The target was the C-terminal nickel-binding domain of a NikR transcription factor from unclassified Euryarchaeota: MVVFSISMGSKELKDFDETWKALGYASRSDAIRNAVHKFAAQNKWTKITSESEHFLISIVYESKKKHNVHEVMHDFADVIHSSMHTHFNDTCVEQLVLRGDTGRVQEMLGHLASLKEVRVCNCIV

The starting binder was an antibody Fv: VH: EVQLVESGGGLVQPGRSLKLSCLASGSILLFPSMKWIRQAPGKGLEWVASIGRNGKTTYYADTVKGRFTISRDNARNTLYLQMTSLRSEDTALYYCAAQPLGPIPGGLKFWGPGTVVTVSS VL: EIVLTQSPTTMAASPGEKVTLNCLASSSIHPITWYQQKSGASPKLWIYGTSNLISGVPNRFSGSGSGTSYSLAISSMEAEDVATYYCLHTSRKGAYTFGAGTKLELK

Predicted complex (target, then binder):
Amino acid sequence: MVVFSISMGSKELKDFDETWKALGYASRSDAIRNAVHKFAAQNKWTKITSESEHFLISIVYESKKKHNVHEVMHDFADVIHSSMHTHFNDTCVEQLVLRGDTGRVQEMLGHLASLKEVRVCNCIV
Amino acid sequence: EVQLVESGGGLVQPGRSLKLSCLASGSILLFPSMKWIRQAPGKGLEWVASIGRNGKTTYYADTVKGRFTISRDNARNTLYLQMTSLRSEDTALYYCAAQPLGPIPGGLKFWGPGTVVTVSS
Amino acid sequence: EIVLTQSPTTMAASPGEKVTLNCLASSSIHPITWYQQKSGASPKLWIYGTSNLISGVPNRFSGSGSGTSYSLAISSMEAEDVATYYCLHTSRKGAYTFGAGTKLELK
């Protein structure tokens, strides 16, 4: 077992402690180990595939950003397998199944991540 | 840290062919995109070609389309550039570069030192 | 086709001076990536997503811009910042478009 230490602001730590206790974790260390596991799993792009990997992403944004999000979608149409648009009040959601060249998918995700006030959730299928 | 090393450059006459190689110190399956970027003496950077992880999706600059072929051999951890019908304008230092995993737009983090191609009569 | 025009072509700055390098796009784009290249060395990824510094890049560097107008700024010039800086955009049909570069020199 390897031990390391981290530093955090007191407000940040207080919020974290309240959260993991509410979620029912056994300790701060247990919650941190779980968070590290999730980080590694969400960024495990190293899996070998025969041609491409599928990605499920949701893009959440305010309606005023629709033009910017749709410009990215148009520029990367080559990796979009299917899409669905929904909205709730002023919030738009694009649900995309991406398939194609991994490099192009990662460029698209980078373009989306660079848009201010646009949130992206993704997973590898 | 992964290292990239180019080879295969040299002095060639116009109209001739040359094949460049780029060997990685680790698995190139970790690179969803690999590229050739060139720099003519005293000039700026120019993108030449890109290839995706599976070796099937390729992109070329208009200046080299039809003359150059990019390929990768993932089993040998090697990227190639087959150049044909070489012109004096192709004289440059040719860099091998790789995009790391992660959504970093335009993010070529790993670069080799380059191999010099001189096309001269 | 996107064209990136960098200005000035060459700039000299004294230590401690603020430096601003410009990258103008022929049409609206997002984002811009910046590379630093020192003489005799391979380019280094410097700024991505318009404004995000790569790990190890000094905090005196910043990137900003939107639409067609983007910039890289150095709040206080240091000797180690002498280099050529390139802006880059990539999106359409997988093409990578570099600007011609701005050479930054020490005055």
């Amino acid at each position: 077992m390897v031990v390391f230490s981290i530093s955090m602001g007191s407000k940040e730590l207080k919020d974290f402690d309240e959260t993991w206790k509410a979620l029912g974790y056994a300790s701060r260390s247990d919650a941190i180990r779980n968070a590290v596991h999730k980080f590694a799993a969400q960024n495990k792009w190293t899996k070998i595939t025969s041609e491409s990997e599928h990605f499920l992403i949701s893009i959440v944004y305010e309606s005023k950003k629709k033009h910017n999000v749709h410009e990215v979608m148009h520029d990367f149409a080559d990796v979009i397998h299917s899409s669905m648009h929904t909205h709730f009040n002023d919030t738009c959601v694009e649900q995309l199944v991406l398939r194609g060249d991994t490099g192009r998918v990662q460029e698209m995700l980078g373009h989306l991540a660079s848009l201010k006030e646009v949130r992206v959730c993704n997973c590898i299928v | 840290e992964v290292q990239l090393v180019e080879s295969g450059g040299g002095l060639v006459q116009p109209g001739r062919s040359l094949k460049l190689s780029c060997l990685a110190s680790g698995s190139i399956l970790l690179f969803p995109s690999m590229k050739w970027i060139r720099q003519a003496p005293g000039k700026g950077l120019e993108w030449v070609a890109s290839i995706g992880r599976n070796g099937k999706t390729t992109y070329y600059a208009d200046t080299v389309k039809g003359r150059f072929t990019i390929s990768r051999d993932n089993a040998r951890n090697t990227l190639y550039l087959q150049m044909t019908s070489l012109r004096s304008e192709d004289t440059a230092l040719y860099y091998c570069a790789a995009q790391p995993l992660g959504p970093i737009p335009g993010g070529l983090k790993f670069w080799g030192p380059g191999t010099v191609v001189t096309v001269s009569s | 086709e996107i064209v990136l025009t960098q200005s000035p072509t060459t700039m000299a700055a004294s230590p401690g001076e603020k430096v601003t390098l410009n990258c103008l796009a022929s049409s609206s784009i997002h984002p811009i990536t910046w590379y630093q290249q020192k003489s005799g060395a391979s380019p280094k990824l410097w700024i991505y997503g318009t404004s995000n510094l790569i790990s190890g890049v000094p905090n005196r560097f910043s990137g900003s811009g939107s639409g067609t107008s983007y910039s890289l700024a150095i709040s206080s010039m240091e000797a180690e910042d002498v280099a050529t800086y390139y802006c880059l955009h990539t999106s359409r049909k997988g093409a990578y478009t570099f600007g011609a570069g701005t050479k930054l020199e020490l005055k």

The site was largely helical, spanning target residues Trp45 to Glu51, His74 to Asp78, and Asp101 to Leu115. The heavy-chain loops met the first stretch, the light chain's CDR3 met the second, and both chains shared the third.

Below, H: and L: mark the binder's heavy and light chains, and residues without a prefix belong to the target. Numbering is sequential along each chain. All structures were computed, and each effect came from comparing predicted interfaces rather than from measurement.

## Mutant 1

Incorporating H:P32A and H:T57I was predicted to reduce affinity. H:Pro32 had rested against Thr102 and Gln106, and H:Thr57 against Asp101. The mutant could not be placed reliably, but alanine offers less surface and rigidity than proline, and isoleucine lacks threonine's hydroxyl. The starting design remained the baseline.

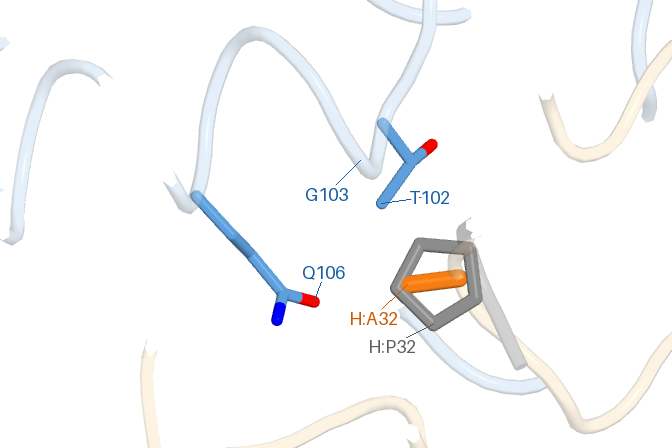
H:P32A near Thr102, Gly103 and Gln106, with the old side chain gray, the new one orange and target residues blue. The close-ups each come from a single predicted structure, whose polar contacts are dashed; the description keeps to bonds found in a majority of the models.

## Mutant 2

Following L:G49L and L:R92Y, predicted binding was reduced. L:Gly49 had grazed Ser114, while L:Arg92 had formed a salt bridge with Asp75. No dependable pose emerged. Losing the positive charge near Asp75, or crowding Ser114 with leucine, may have been responsible.

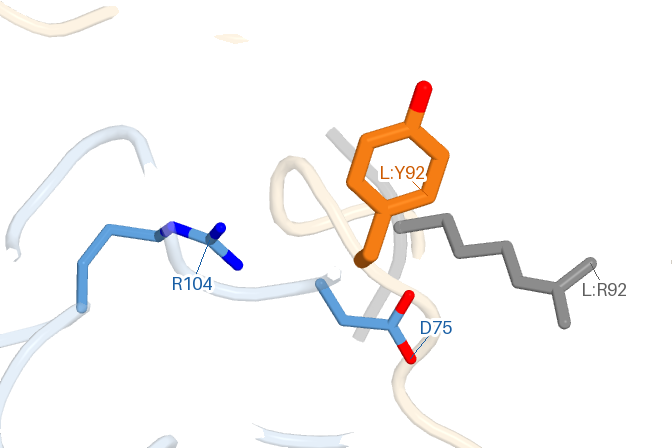
L:R92Y near Asp75 and Arg104.

## Mutant 3

For the H:L30E, H:K56R and H:L108I variant, modelled affinity fell below the baseline. Of the original residues, only H:Leu30 had even a faint contact, with Thr46. The mutant's placement was uncertain, and the contacts did not explain the loss.

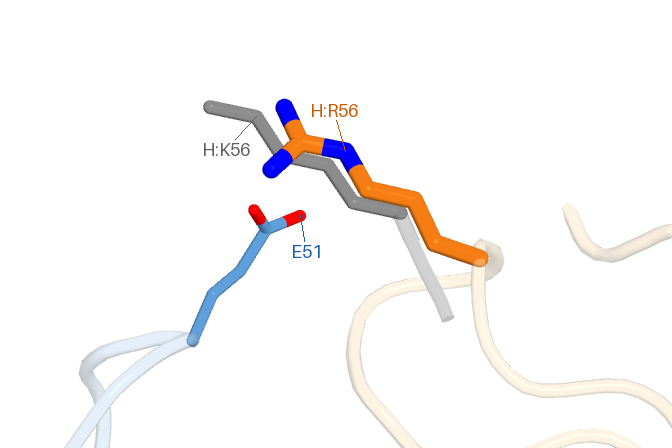
H:K56R near Glu51.

## Mutant 4

The status of H:R53P, H:P103W and L:Y96R was a greatly diminished predicted affinity. H:Arg53 had hydrogen-bonded to the Trp45 backbone, H:Pro103 had leaned on Leu109, and L:Tyr96 had hydrogen-bonded to Glu107. No trustworthy pose was found. Proline cannot donate a hydrogen bond and tryptophan demands room, but any of the changes could have done the damage.

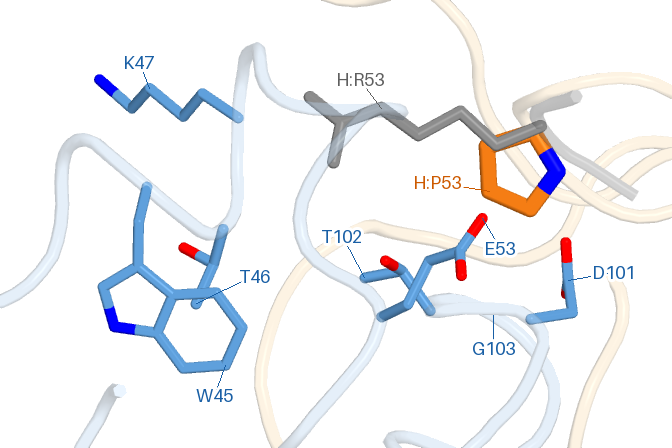
H:R53P near Trp45, Thr46 and Lys47.

## Mutant 5

With H:Y59F, H:G102N and L:G49P, the modelled complex seemed far more loosely bound, and its arrangement was uncertain. H:Tyr59 had lain against Arg104, H:Gly102 had bonded to Gln106 through its backbone, and L:Gly49 had sat by Ser114. Glycine allows close approaches and unusual backbone angles, so replacing either one may have distorted a loop.

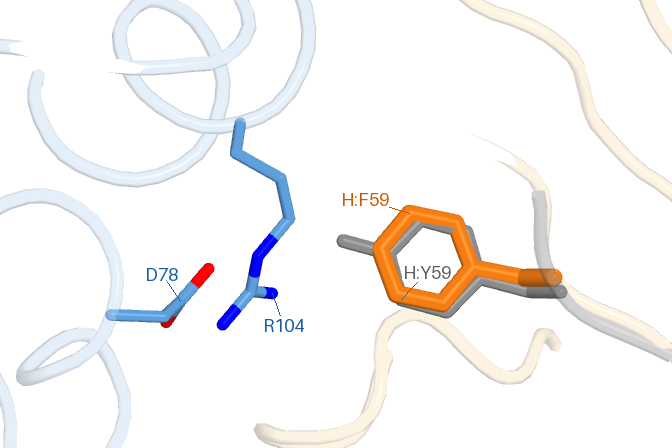
H:Y59F near Asp78 and Arg104, with the mutant laid onto the earlier pose.

## Mutant 6

In the predictions, H:L29F, H:L101I and L:R92K appeared to boost binding. H:Phe29 reached Thr46, which the leucine had not steadily touched, and H:Ile101 kept the packing on Trp45 and Thr46. L:Lys92 stayed against Asp75 without arginine's salt bridge, so that bond was evidently dispensable. Elsewhere, H:Gln99 gained packing on Gly103 and a hydrogen bond to its backbone, suggesting a better-seated heavy-chain CDR3. The credit could not be divided, and all three changes entered the baseline.

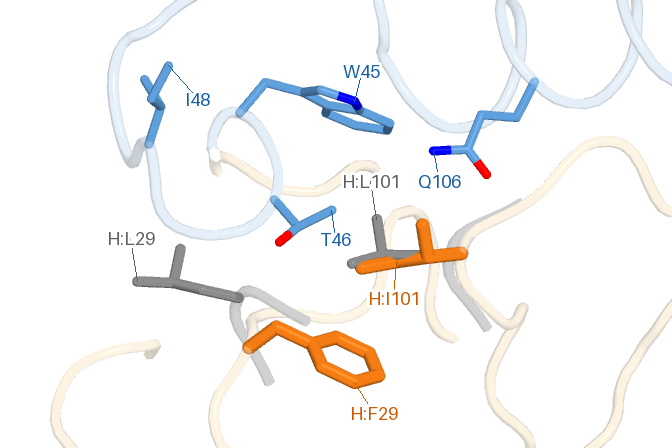
H:L101I and H:L29F near Trp45, Thr46, Ile48 and Gln106.

## Mutant 7

Incorporating H:G102E and H:P105Y was predicted to reduce affinity sharply. H:Gly102 had bonded to Gln106, and H:Pro105 had rested on Gly110. The mutant had no reliable pose. A glycine in a helix leaves a shallow surface that suits a compact partner like proline, so the larger side chains may have held the loop away.

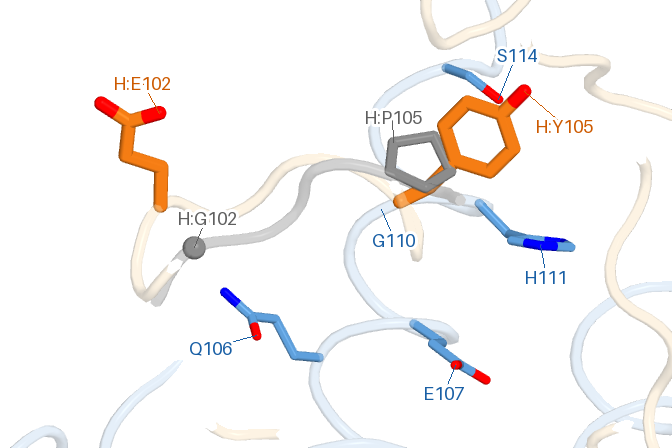
H:P105Y and H:G102E near Gln106, Glu107 and Gly110.

## Mutant 8

Following H:K109A and L:S91A, computed binding was enhanced. Neither residue at H:109 touched the target consistently. L:Ala91 kept serine's backbone hydrogen bond to Arg104, which needs no hydroxyl, and added packing on Asp75. That closer fit may have helped, though an indirect effect of H:K109A was also possible. Despite the loss of a salt bridge between H:Lys56 and Glu51, this became the baseline.

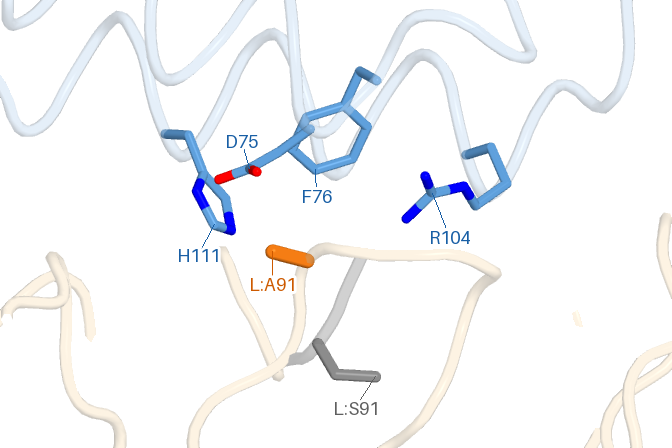
L:S91A near Asp75, Phe76, Arg104 and His111.

## Mutant 9

For the L:H30S, L:P31T and L:T90L variant, predicted affinity fell steeply. The original trio had gripped His111, Ser114 and Leu115. L:Ser30 moved to Glu71, Val72 and Asp75, L:Thr31 hydrogen-bonded to His111, and L:Leu90 traded a backbone bond to His111 for packing on Phe76 and Glu107. The heavy chain lost contacts with Arg104, Glu107 and Leu109. The binder had apparently shifted, and its new contacts did not make up for the old.

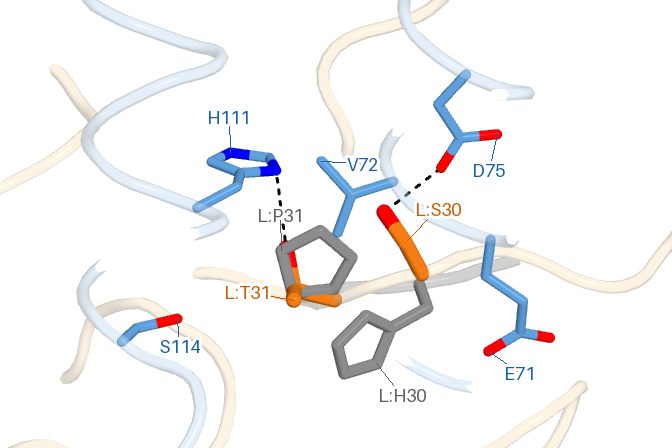
L:H30S and L:P31T near Glu71, Asp75, His111 and Ser114, with the old binder laid onto the new pose.

## Mutant 10

The status of H:I28M, H:L30E and H:K56R was a predicted affinity about equal to the baseline's, so they were not kept. H:28 remained out of contact, H:Glu30 lost leucine's glancing touch on Thr49, and H:Arg56 gained a salt bridge with Glu51. A bridge at an interface's edge competes with water and may add little.

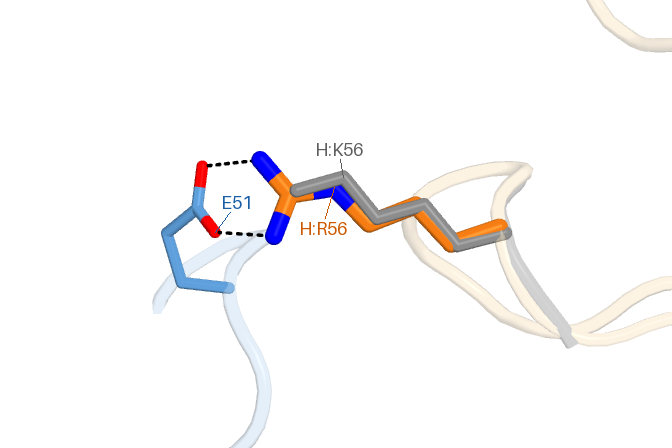
H:K56R near Glu51.

## Mutant 11

With H:T57K, H:P100K and H:G106N, the modelled complex seemed more loosely bound. H:Lys57 still lay against Asp101, and H:Lys100 gained a backbone bond to Gln106, which proline had only brushed. However, H:Asn106 exchanged glycine's backbone bond to Glu107 for packing on Gly110. Contacts with Thr102, Gly103 and Ser114 were lost elsewhere, suggesting that reshaping the heavy-chain CDR3 had unsettled both chains.

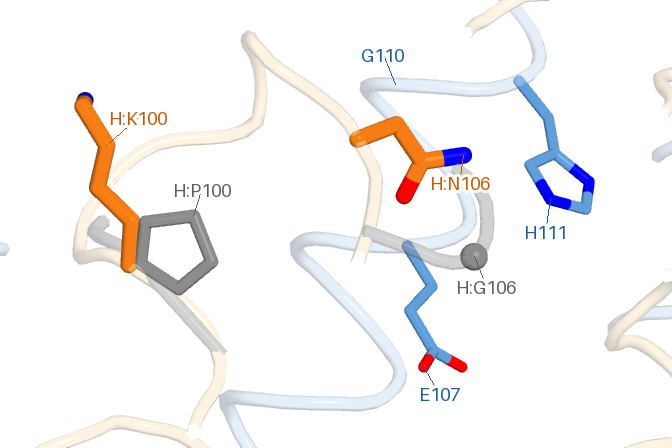
H:G106N and H:P100K near Glu107, Gly110 and His111, with the old binder laid onto the new pose.

## Mutant 12

In the predictions, H:P32G, H:Y59F and H:I101M appeared to compromise binding severely. H:Phe59 still met Arg104, and H:Met101 added Thr102 to its contacts with Trp45 and Thr46. But H:Gly32 only skimmed Gly103 and Gln106, where proline had packed on Thr102 and Gln106, and H:Gln99 lost its hold on Gly103. As in mutant 1, removing the proline ring may have cost support here, though neither mutant isolated it.

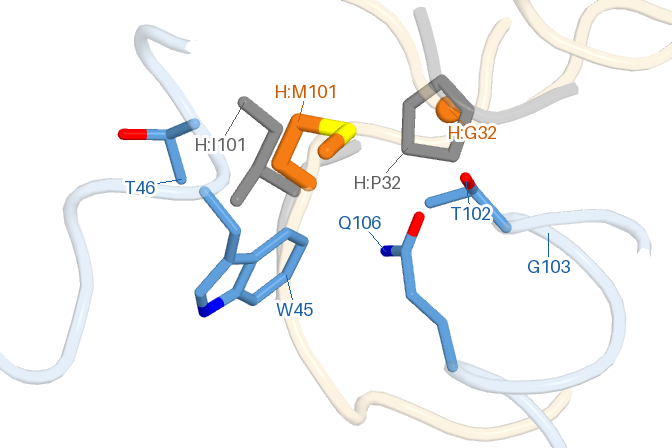
H:I101M and H:P32G near Trp45, Thr46, Thr102 and Gln106.

## Mutant 13

Incorporating H:F29L, H:L108I and L:I32V was predicted to boost affinity. Restoring H:Leu29 gave up the Thr46 contact, and the other two positions had no stable target contact before or after. The contacts did not explain the gain, which may have come from subtle repacking behind the loops. This mutant became the baseline.

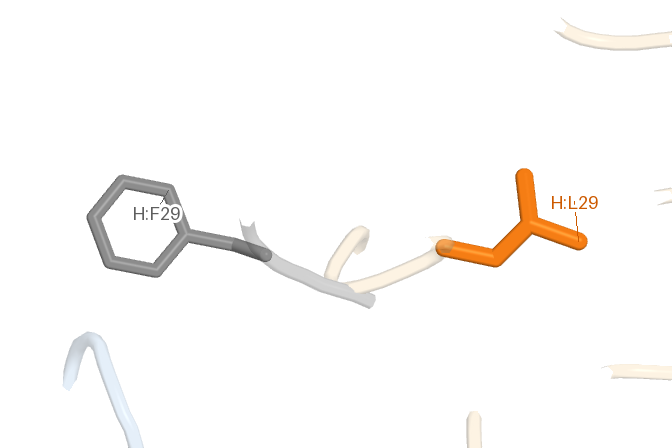
H:F29L, with the old binder laid onto the new pose and no target residue close enough to draw.

## Mutant 14

Following H:P103S, L:G49N and L:Y96R, predicted binding was greatly reduced, and no credible pose emerged. H:Pro103 had packed on Trp45 and Leu109, a nonpolar patch that serine would cover poorly, and L:Gly49 had just reached Ser114. L:Tyr96 had both packed on and hydrogen-bonded to Glu107. Arginine could in principle pair with that glutamate, but both mutants carrying it fared badly.

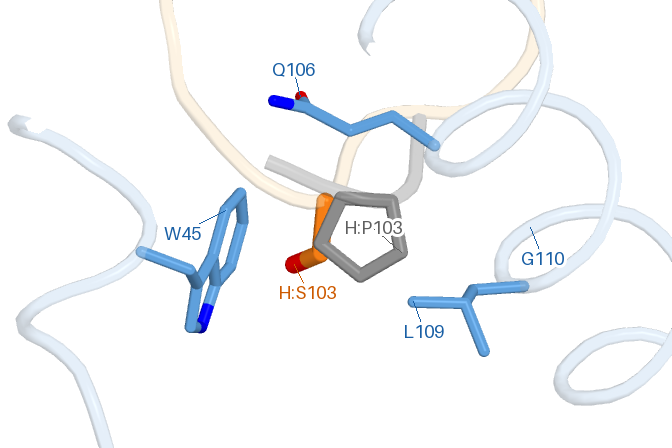
H:P103S near Trp45 and Leu109, with the mutant laid onto the earlier pose.

## Mutant 15

For the H:R53Y, H:G102V and L:A91S variant, modelled affinity fell far below the baseline. H:Arg53 had bonded to the Ile48 backbone and packed on Ile48 and Thr49, whereas tyrosine lay against Glu51, with which H:Asn54 and H:Thr57 lost contact. H:Val102 lost the backbone bond to Gln106, again hinting that this position needed glycine. L:Ser91 no longer packed on Asp75, and L:Thr90 lost its bond to His111.

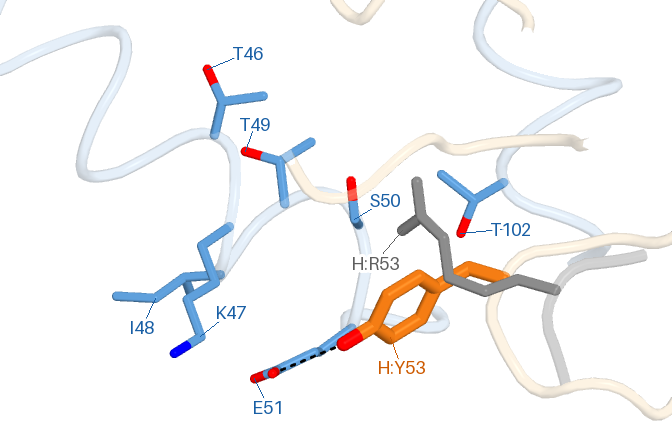
H:R53Y near Ile48, Thr49 and Glu51.

## Mutant 16

The status of H:I101L, L:A91S and L:K92R, all returns to starting residues, was a greatly diminished predicted affinity. H:Leu101 kept Thr46 but lost Trp45, and L:Ser91 lost Asp75. L:Arg92 retained lysine's contacts with His74 and Asp75 and added a backbone bond to Arg104, yet heavy-chain contacts with Glu51, Gly103 and Gln106 disappeared. The result supported H:Ile101, L:Ala91 and L:Lys92 as a group.

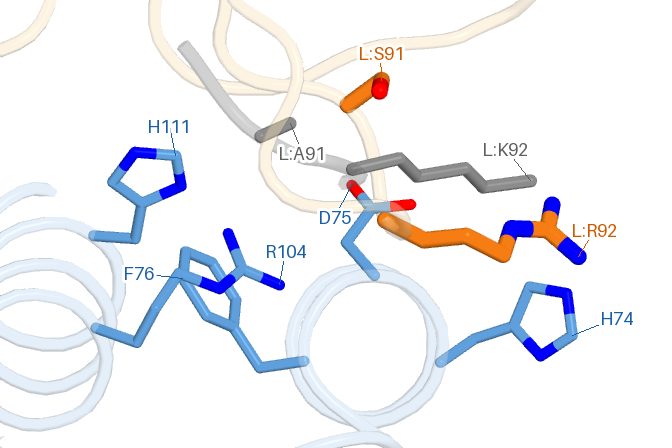
L:K92R and L:A91S near His74, Asp75 and Arg104.

## Mutant 17

With H:I28M and H:K56R, the modelled complex seemed about as tightly bound, and the baseline stood. Neither position held a lasting contact before or after, so the salt bridge of mutant 10 did not recur. Hydrogen bonds from H:Thr57 to Glu51 and from L:Lys92 to His74 vanished at little apparent cost.

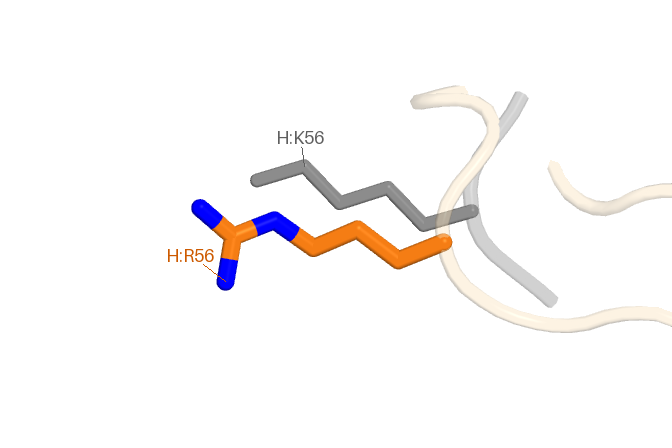
H:K56R, with no target residue close enough to draw.

## The resulting design

The best design was mutant 13, which differed from the start by H:L101I, H:L108I, H:K109A, L:I32V, L:S91A and L:R92K. It was predicted to bind far better than the start, with moderate confidence in its interface.

Its sequence was: VH: EVQLVESGGGLVQPGRSLKLSCLASGSILLFPSMKWIRQAPGKGLEWVASIGRNGKTTYYADTVKGRFTISRDNARNTLYLQMTSLRSEDTALYYCAAQPIGPIPGGIAFWGPGTVVTVSS VL: EIVLTQSPTTMAASPGEKVTLNCLASSSIHPVTWYQQKSGASPKLWIYGTSNLISGVPNRFSGSGSGTSYSLAISSMEAEDVATYYCLHTAKKGAYTFGAGTKLELK

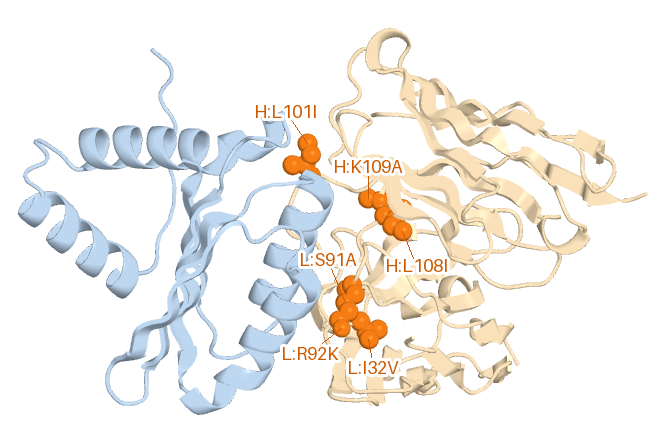
The whole final complex, with the target pale blue, the binder pale orange and side chains that differ from the start as orange spheres.

## What the target wanted

The predictions favored a compact heavy-chain CDR3 lying close along the helix from Thr102 to Ser114. H:Gly102 and H:Gly106 bonded to Gln106 and Glu107 through their backbones, H:Pro103 and H:Pro105 covered Leu109 and Gly110, and H:Gln99 and H:Pro32 held Gly103 and Thr102. Tyrosines at H:59 and L:96 met Arg104 and Glu107, while L:His30, L:Pro31 and L:Thr90 anchored the His111 end.

On the flanks, the predictions favored branched, nonpolar H:Ile101 against Trp45 and Thr46, a long hydrogen-bond donor at H:53 for the neighboring backbone, and small L:Ala91 with L:Lys92 beside Asp75.

Because changes always came in groups, each preference was an inference. The pattern argued against replacing the interface glycines and prolines, adding bulk at L:49, or relying on an extra salt bridge to Glu51. Predicted gains came mostly with modest changes that left the central backbone contacts intact.